The target is a YheU family protein from a Gammaproteobacteria bacterium, possibly just one domain of it, and the binder is a 94-residue minibinder.

Target sequence: MSEKNTDTPPNNLIIPYTSLSDLALTGIIDEYISRDSSFQDGTLQVKRERVLQGLKNNDLLINYSVREQSTNIRTRLEMSEHL

Starting binder: SSEKEEIRSLFRELVEVYFEFQEAEKNGENPDELIKRLKKLIPELLHRAGRYDGRFRSLLPPDFNPDEIESIDPEKLIRAFLIVIALVARALRQ

This is the structural model for those sequences.
Amino acid sequence: MSEKNTDTPPNNLIIPYTSLSDLALTGIIDEYISRDSSFQDGTLQVKRERVLQGLKNNDLLINYSVREQSTNIRTRLEMSEHL
Amino acid sequence: SSEKEEIRSLFRELVEVYFEFQEAEKNGENPDELIKRLKKLIPELLHRAGRYDGRFRSLLPPDFNPDEIESIDPEKLIRAFLIVIALVARALRQ
Repeated sequence: MSEKNTDTPPNNLIIPYTSLSDLALTGIIDEYISRDSSFQDGTLQVKRERVLQGLKNNDLLINYSVREQSTNIRTRLEMSEHL
Repeated sequence: SSEKEEIRSLFRELVEVYFEFQEAEKNGENPDELIKRLKKLIPELLHRAGRYDGRFRSLLPPDFNPDEIESIDPEKLIRAFLIVIALVARALRQ
């Protein structure tokens, strides 16, 4: 039994939003808002509040993707497909 | 730049060591050597990232203390690791 299954390493690391400084969290939120999933409606502050509420409700998670080498916000549903 | 590439190299090593640590825990293996490697890599990566991106230190949580990494318990070490991964990955994209 010498083989380790290295072909299926974990692809995702969940970053608790409560662990990040306000400055870092806002930066990650703003990047999420700027993607195609963000709306043109409302002010930036309203959009930030919506995303923050999603993080508080566990509807959104901050994820580091090993494959993409990037930190992004993902929906809880997207992440559950990989558990 | 060569500084960015050094950070990437340490970052890849840190991620690899973390997954080896998770595997050791899963298998009931002694993680002590892997914990030592994490405790060495994290401060080195923080030091280099701080030199590379002058704003980096302001992005760390106010209660994050790099001086405590050596004595940190494993659960808090995992939290420190996740913070470092998130911030360094973002710094490398810029």

The target's site spans strand residues such as Leu13, Ile15 and Tyr64, helical residues from Ser19 to Arg35, and nearby loops. None of these binders has been made or assayed, so all structures and outcomes are computed predictions. Each step mutates the incumbent, the best binder so far.

## Step 1: around helix 3

What does Gly54Pro/Ser58Asp/Leu59Gln do? The trio is superior by the score and becomes the incumbent. Gln59 keeps leucine's backbone hydrogen bond to target Ser21 and its contact with Leu23, but lets go of Ala24. Position 58 still only grazes the target, and loop position 54 stays clear. Proline might stiffen that loop, but no single mutation can be credited.

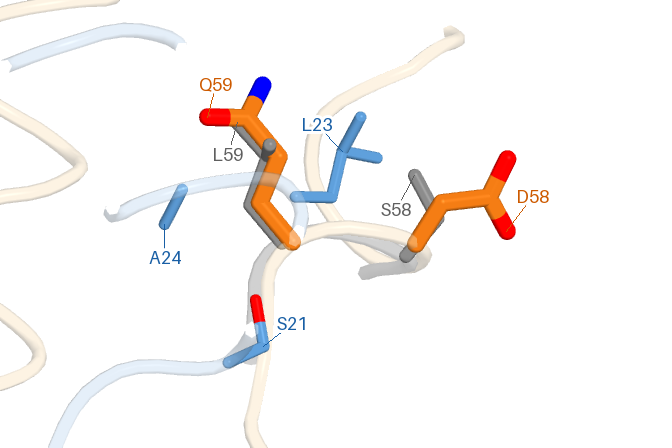
Leu59Gln and Ser58Asp near target Ser21, Leu23 and Ala24, with old side chains gray, new ones orange and target residues blue. The close-ups each come from a single predicted structure, whose polar contacts are dashed; the description keeps to bonds found in a majority of the models.

## Step 2: helix 1

How does Phe19Ser fare? By the score it is inferior, and it is dropped. The phenylalanine lies against target Pro10, Leu13 and Val66, whereas serine makes no lasting contact. A small polar group probably leaves this hydrophobic patch uncovered.

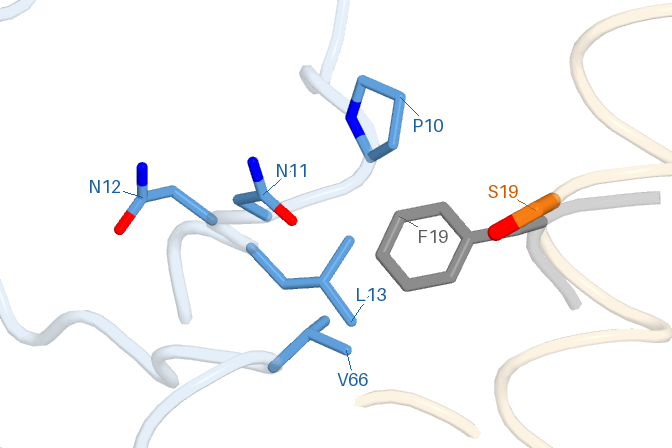
Phe19Ser with target Pro10, Asn11, Asn12, Leu13 and Val66.

## Step 3: helix 2

Does Glu33Asp matter? The score is about level, so the incumbent stays. Neither acid engages the target, and the charge is conserved. A contact appears elsewhere, between binder Arg93 and target Ser70, without evident benefit.

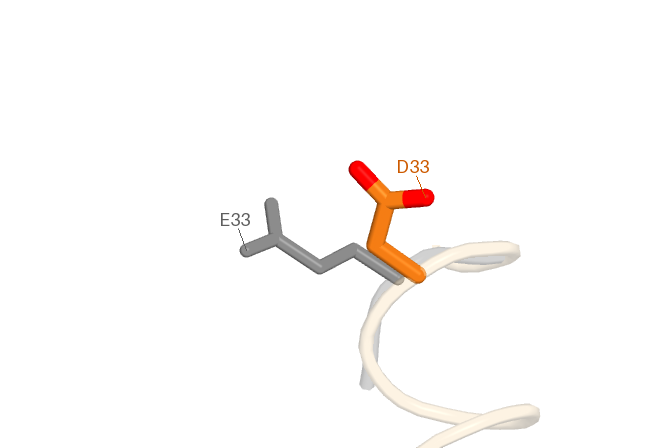
Glu33Asp, with no target residue close enough to draw.

## Step 4: a charge reversal

What comes of Lys26Glu? It roughly ties with the incumbent and is not kept. This helix 1 position has no stable target contact with either charge, which likely explains the indifference.

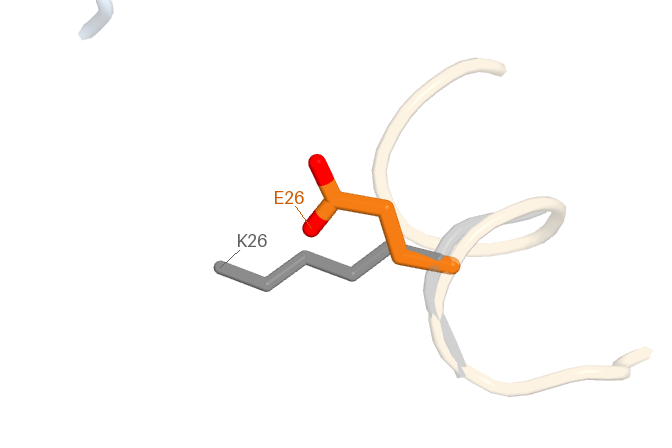
Lys26Glu, with the old binder laid onto the new pose and no target residue near enough to show.

## Step 5: one base for another

Does Arg48Lys change anything? The score hardly moves, and arginine remains. Both side chains are positive and sit on helix 2, off the interface. Binder Arg79 settles against target Ser19 in this model, to no apparent advantage.

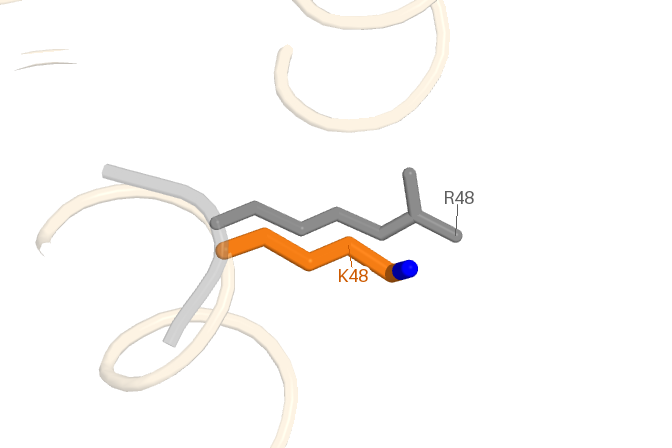
Arg48Lys, with no target residue within drawing range.

## Step 6: helix 5

What happens with Ala89Phe? The mutant is far inferior by the score and is discarded. Alanine's methyl group rests on target Tyr64, while the phenyl ring loses that contact and meets Gln69 instead. The space beside Tyr64 seems too tight for a ring.

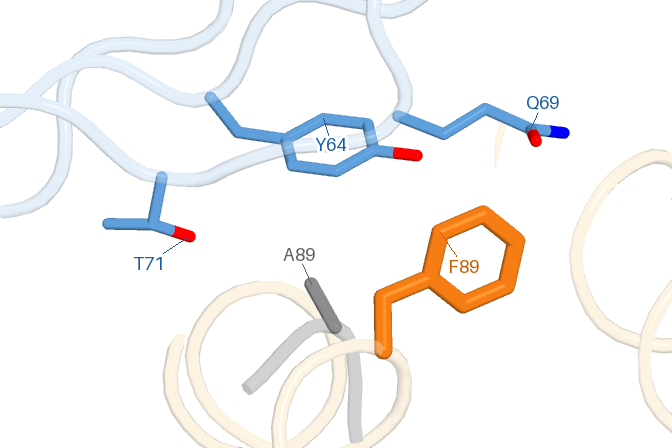
Ala89Phe with target Tyr64, Gln69 and Thr71.

## Step 7: position 79

And Arg79Glu? Superior by the score, it gives the new incumbent. In the previous incumbent, this helix 5 arginine only brushes target Ser19. Glutamate lies against that serine and hydrogen-bonds to it, so the shorter side chain, a good acceptor, plausibly makes a steadier partner.

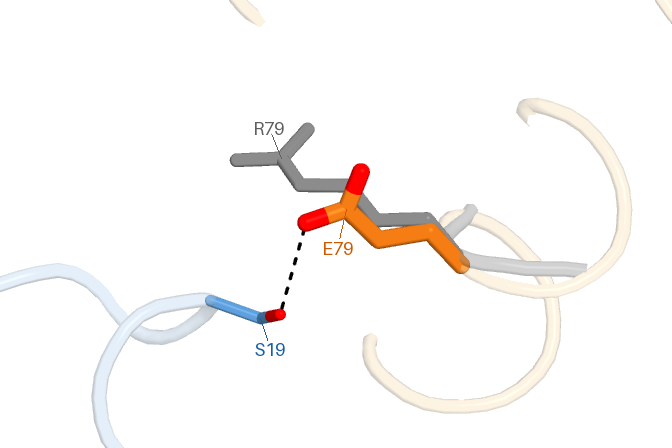
Arg79Glu beside target Ser19.

## Step 8: position 26

How does Lys26Glu do alongside Glu79? Again the score is essentially unchanged, and lysine is retained. As before, neither side chain holds on to the target.

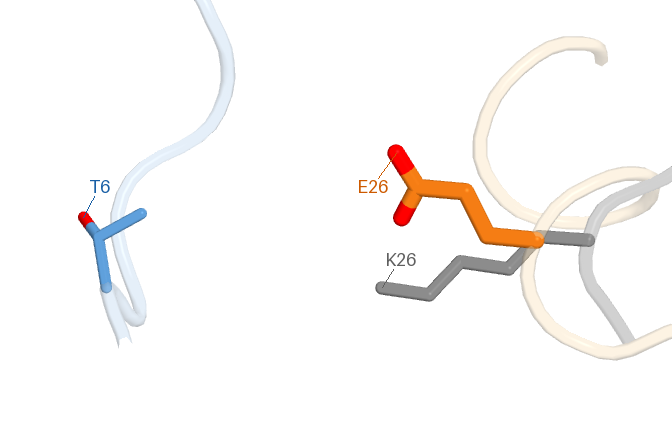
Lys26Glu with target Thr6.

## Step 9: the end of helix 5

What is the effect of Arg93Ala? The two designs score about alike, so the incumbent stands. Arg93 forms a salt bridge with target Glu31 in the starting design, but here it merely skims Glu31, Ser70 and Thr71. Alanine gives up these faint contacts at no visible cost.

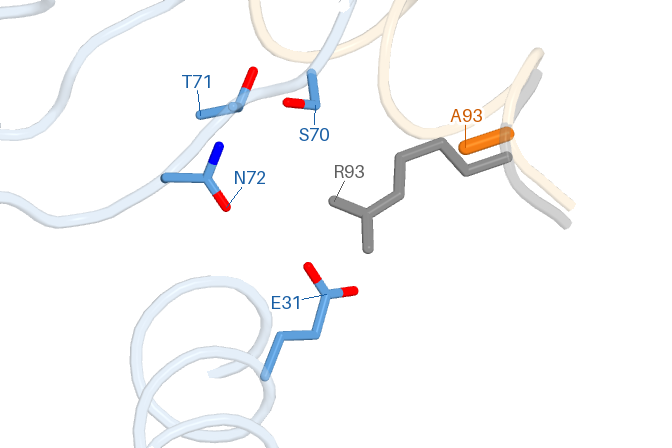
Arg93Ala with target Glu31, Ser70, Thr71 and Asn72.

## Step 10: a loop and helix 5

Where does Pro61Leu/Phe81Arg/Ala86His lead? To a design far inferior by the score, which is set aside. Leu61, like proline, touches the target only lightly. Arg81 loses phenylalanine's contact with target Leu13, and His86 trades Ile15 for Leu20, Ile28 and Thr71, hydrogen-bonding to the threonine.

Other contacts rearrange too: binder Glu79 no longer rests on target Ser19, nor binder Arg90 on target Ile28. Lost hydrophobic packing on the strand is a plausible cause, though the mutations cannot be judged separately.

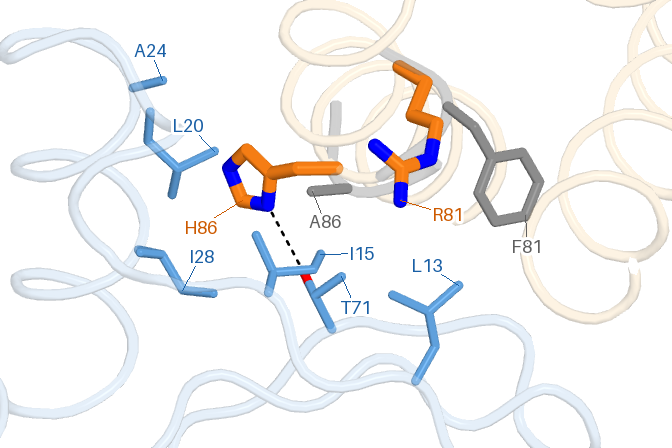
Ala86His and Phe81Arg with target Leu13, Ile15, Leu20, Ala24, Ile28 and Thr71.

## Step 11: the loop after helix 3

What about Pro61Ser? It proves inferior by the score, and proline stays. Proline grazes target Ser19 and Ser21, and serine grazes only Ser21. So small a difference explains little; the proline ring may matter more for holding the loop's shape.

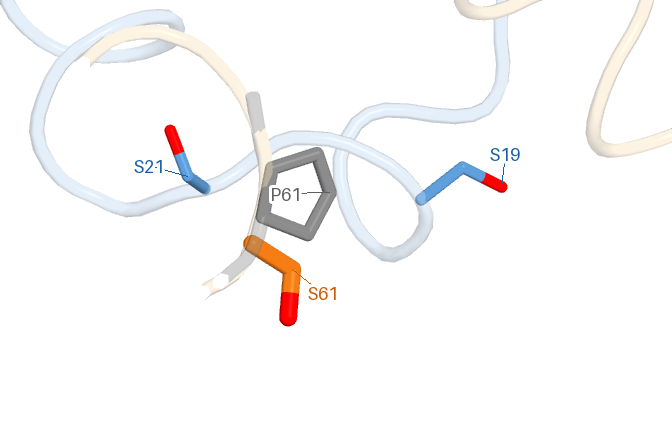
Pro61Ser near target Ser19 and Ser21.

## Step 12: position 15

How does Val15Tyr compare? The score rates it inferior, so it is not adopted. Valine, on helix 1, just reaches target Val66. Tyrosine presses on Pro9, Leu13 and Val66 and hydrogen-bonds to the Pro10 backbone. However, binder Phe19 leaves target Leu13 and Val66 for Pro9, suggesting that the new ring displaces a better-placed neighbor.

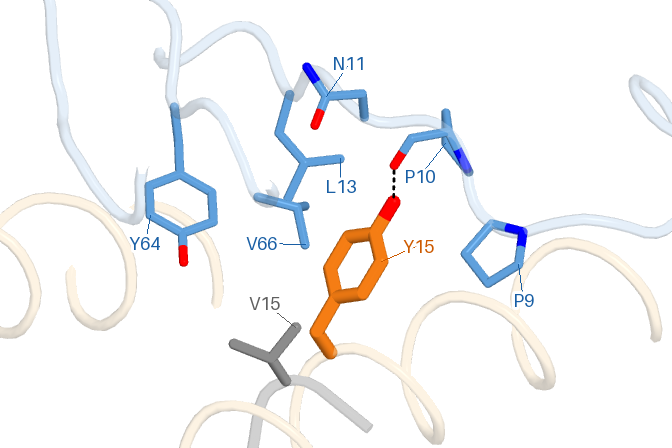
Val15Tyr with target Pro9, Pro10, Asn11, Leu13, Tyr64 and Val66.

## Step 13: position 11

What follows from Phe11Ala? This mutant is far superior by the score and takes over as the incumbent. The helix 1 phenylalanine lies on target Tyr64, while alanine only brushes Gln69. With the ring gone, binder Arg8 gains packing and a backbone hydrogen bond with target Gln69, and binder Ala89 reaches target Ser70. The ring may have been keeping these surfaces apart.

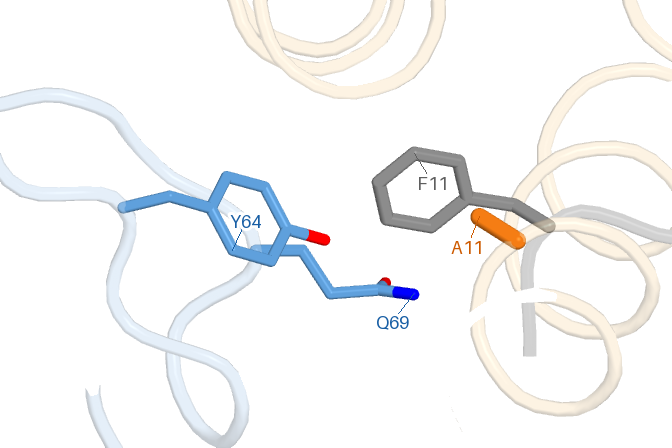
Phe11Ala with target Tyr64 and Gln69.

## Step 14: position 61

How is Pro61Phe received? It is inferior by the score and goes no further. Phenylalanine makes fuller contact than proline, covering target Ser19, Leu20 and Ser21, but binder Glu79 loses its packing on Ser19. Since small serine also fares worse, the likely common cause is the loss of proline's backbone restraint, perhaps compounded here by crowding.

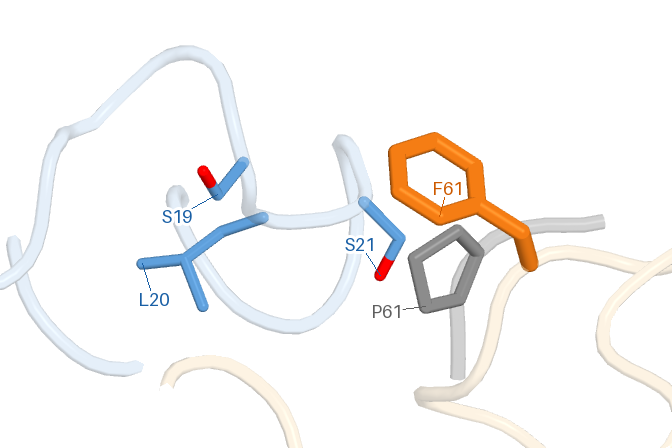
Pro61Phe with target Ser19, Leu20 and Ser21.

## Step 15: helices 1 and 5

What does Phe19Leu/Ala89Gly/Arg93Ala bring? The score is much the same, and the incumbent is kept. Leu19 holds target Pro10 but not Leu13 or Val66, and Gly89 loosens the contact with Tyr64 and Ser70. Ala93 gives up the salt bridge to target Glu31 that this incumbent has, while removing a positive charge near target Arg35.

Meanwhile binder Val15 meets target Leu13, and binder Ala86 gains a backbone hydrogen bond with target Thr71. Gains and losses may cancel.

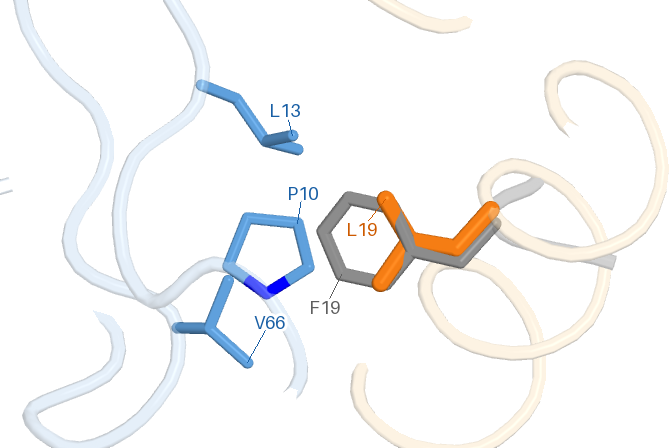
Phe19Leu with target Pro10, Leu13 and Val66.

## Step 16: three helices

How does Tyr18Met/Asp58Ile/Ala86Met turn out? Far inferior by the score, it is rejected. Met18 keeps tyrosine's contact with target Leu13, Ile58 loses a faint one with Leu23, and Met86 lies on Thr71 rather than Ile15.

The whole pose shifts: binder Gln22 and Ile78 find new contacts, but binder Arg8 parts from target Gln69, and binder Val15 from target Val66. Bulk at 86 is a suspect, as in step 10, although neither step isolates it.

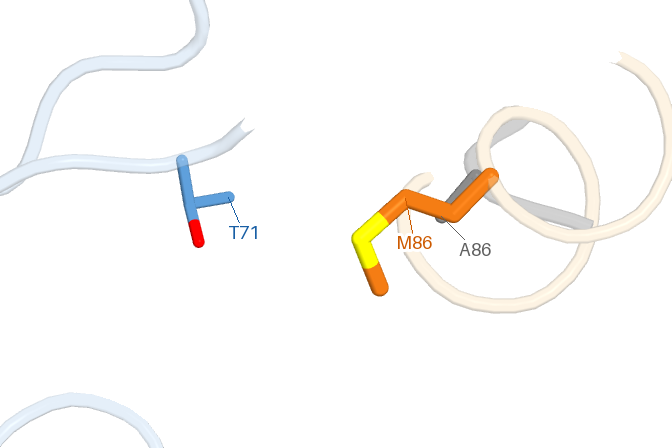
Ala86Met with target Thr71, the old binder laid onto the new pose.

## Step 17: helices 1 and 3 and a loop

What results from Tyr18Phe/Gln59His/Leu60Ile? The score shows no real difference, leaving the incumbent in place. Phe18 touches target Leu13 more lightly than tyrosine does. His59 keeps the Ser21 backbone hydrogen bond and the Leu23 contact and adds Ala24, while loop position 60 still just grazes Ser21. Binder Ile85 gains target Ile15 as binder Leu92 loses target Gln69, so the changes may balance.

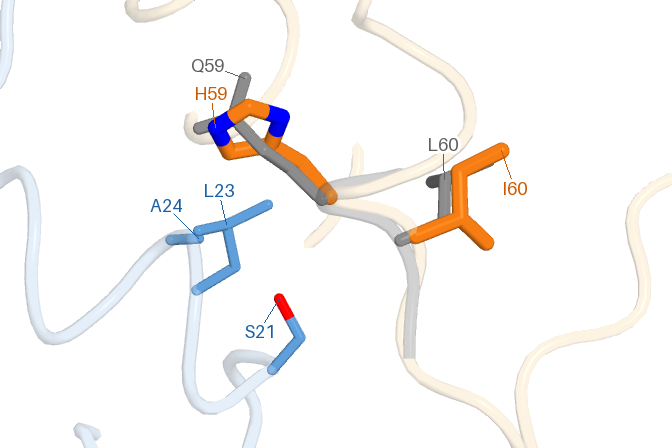
Gln59His and Leu60Ile with target Ser21, Leu23 and Ala24.

## What the target wants

The best design overall comes from step 13 and carries Phe11Ala/Gly54Pro/Ser58Asp/Leu59Gln/Arg79Glu. It is far superior to the start by the score, and its interface is predicted with confidence.

Final binder: SSEKEEIRSLARELVEVYFEFQEAEKNGENPDELIKRLKKLIPELLHRAGRYDPRFRDQLPPDFNPDEIESIDPEKLIEAFLIVIALVARALRQ

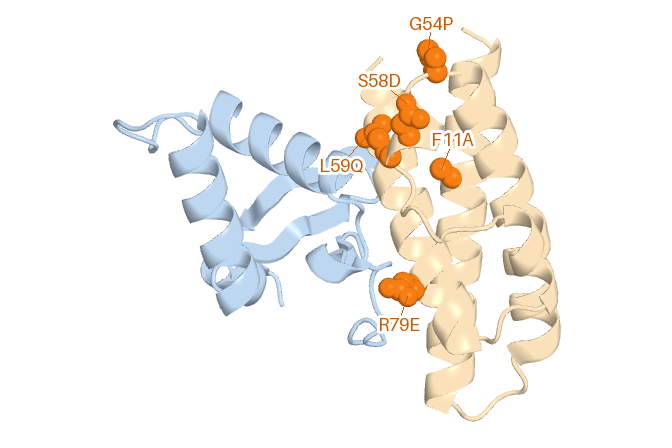
The final complex, with the target pale blue, the binder pale orange and the side chains that differ from the start as orange spheres.

The predictions favor hydrophobic cover for the target's strands. Binder Tyr18, Phe19 and Phe81 gather on target Leu13, binder Leu82 and Ala86 on target Ile15, and binder Ile85 and Ala89 on target Tyr64. Position 19 appears to need a sizable nonpolar side chain. Positions 11, 15 and 89 do better with small ones than with aromatic rings, and the same may hold at 86.

Around this core, the models favor binder Glu79 hydrogen-bonding to target Ser19 and binder Arg8 meeting target Gln69. The backbone bond from position 59 to target Ser21 persists with leucine, glutamine or histidine. Binder Arg90 and Arg93 both pair with target Glu31, though Arg93 looks dispensable, and the mutations tried at 26, 33 and 48 make little difference.

For predicted binding, avoid replacing Pro61, putting a small polar residue at 19, or adding bulk that gains contacts at the expense of its neighbors.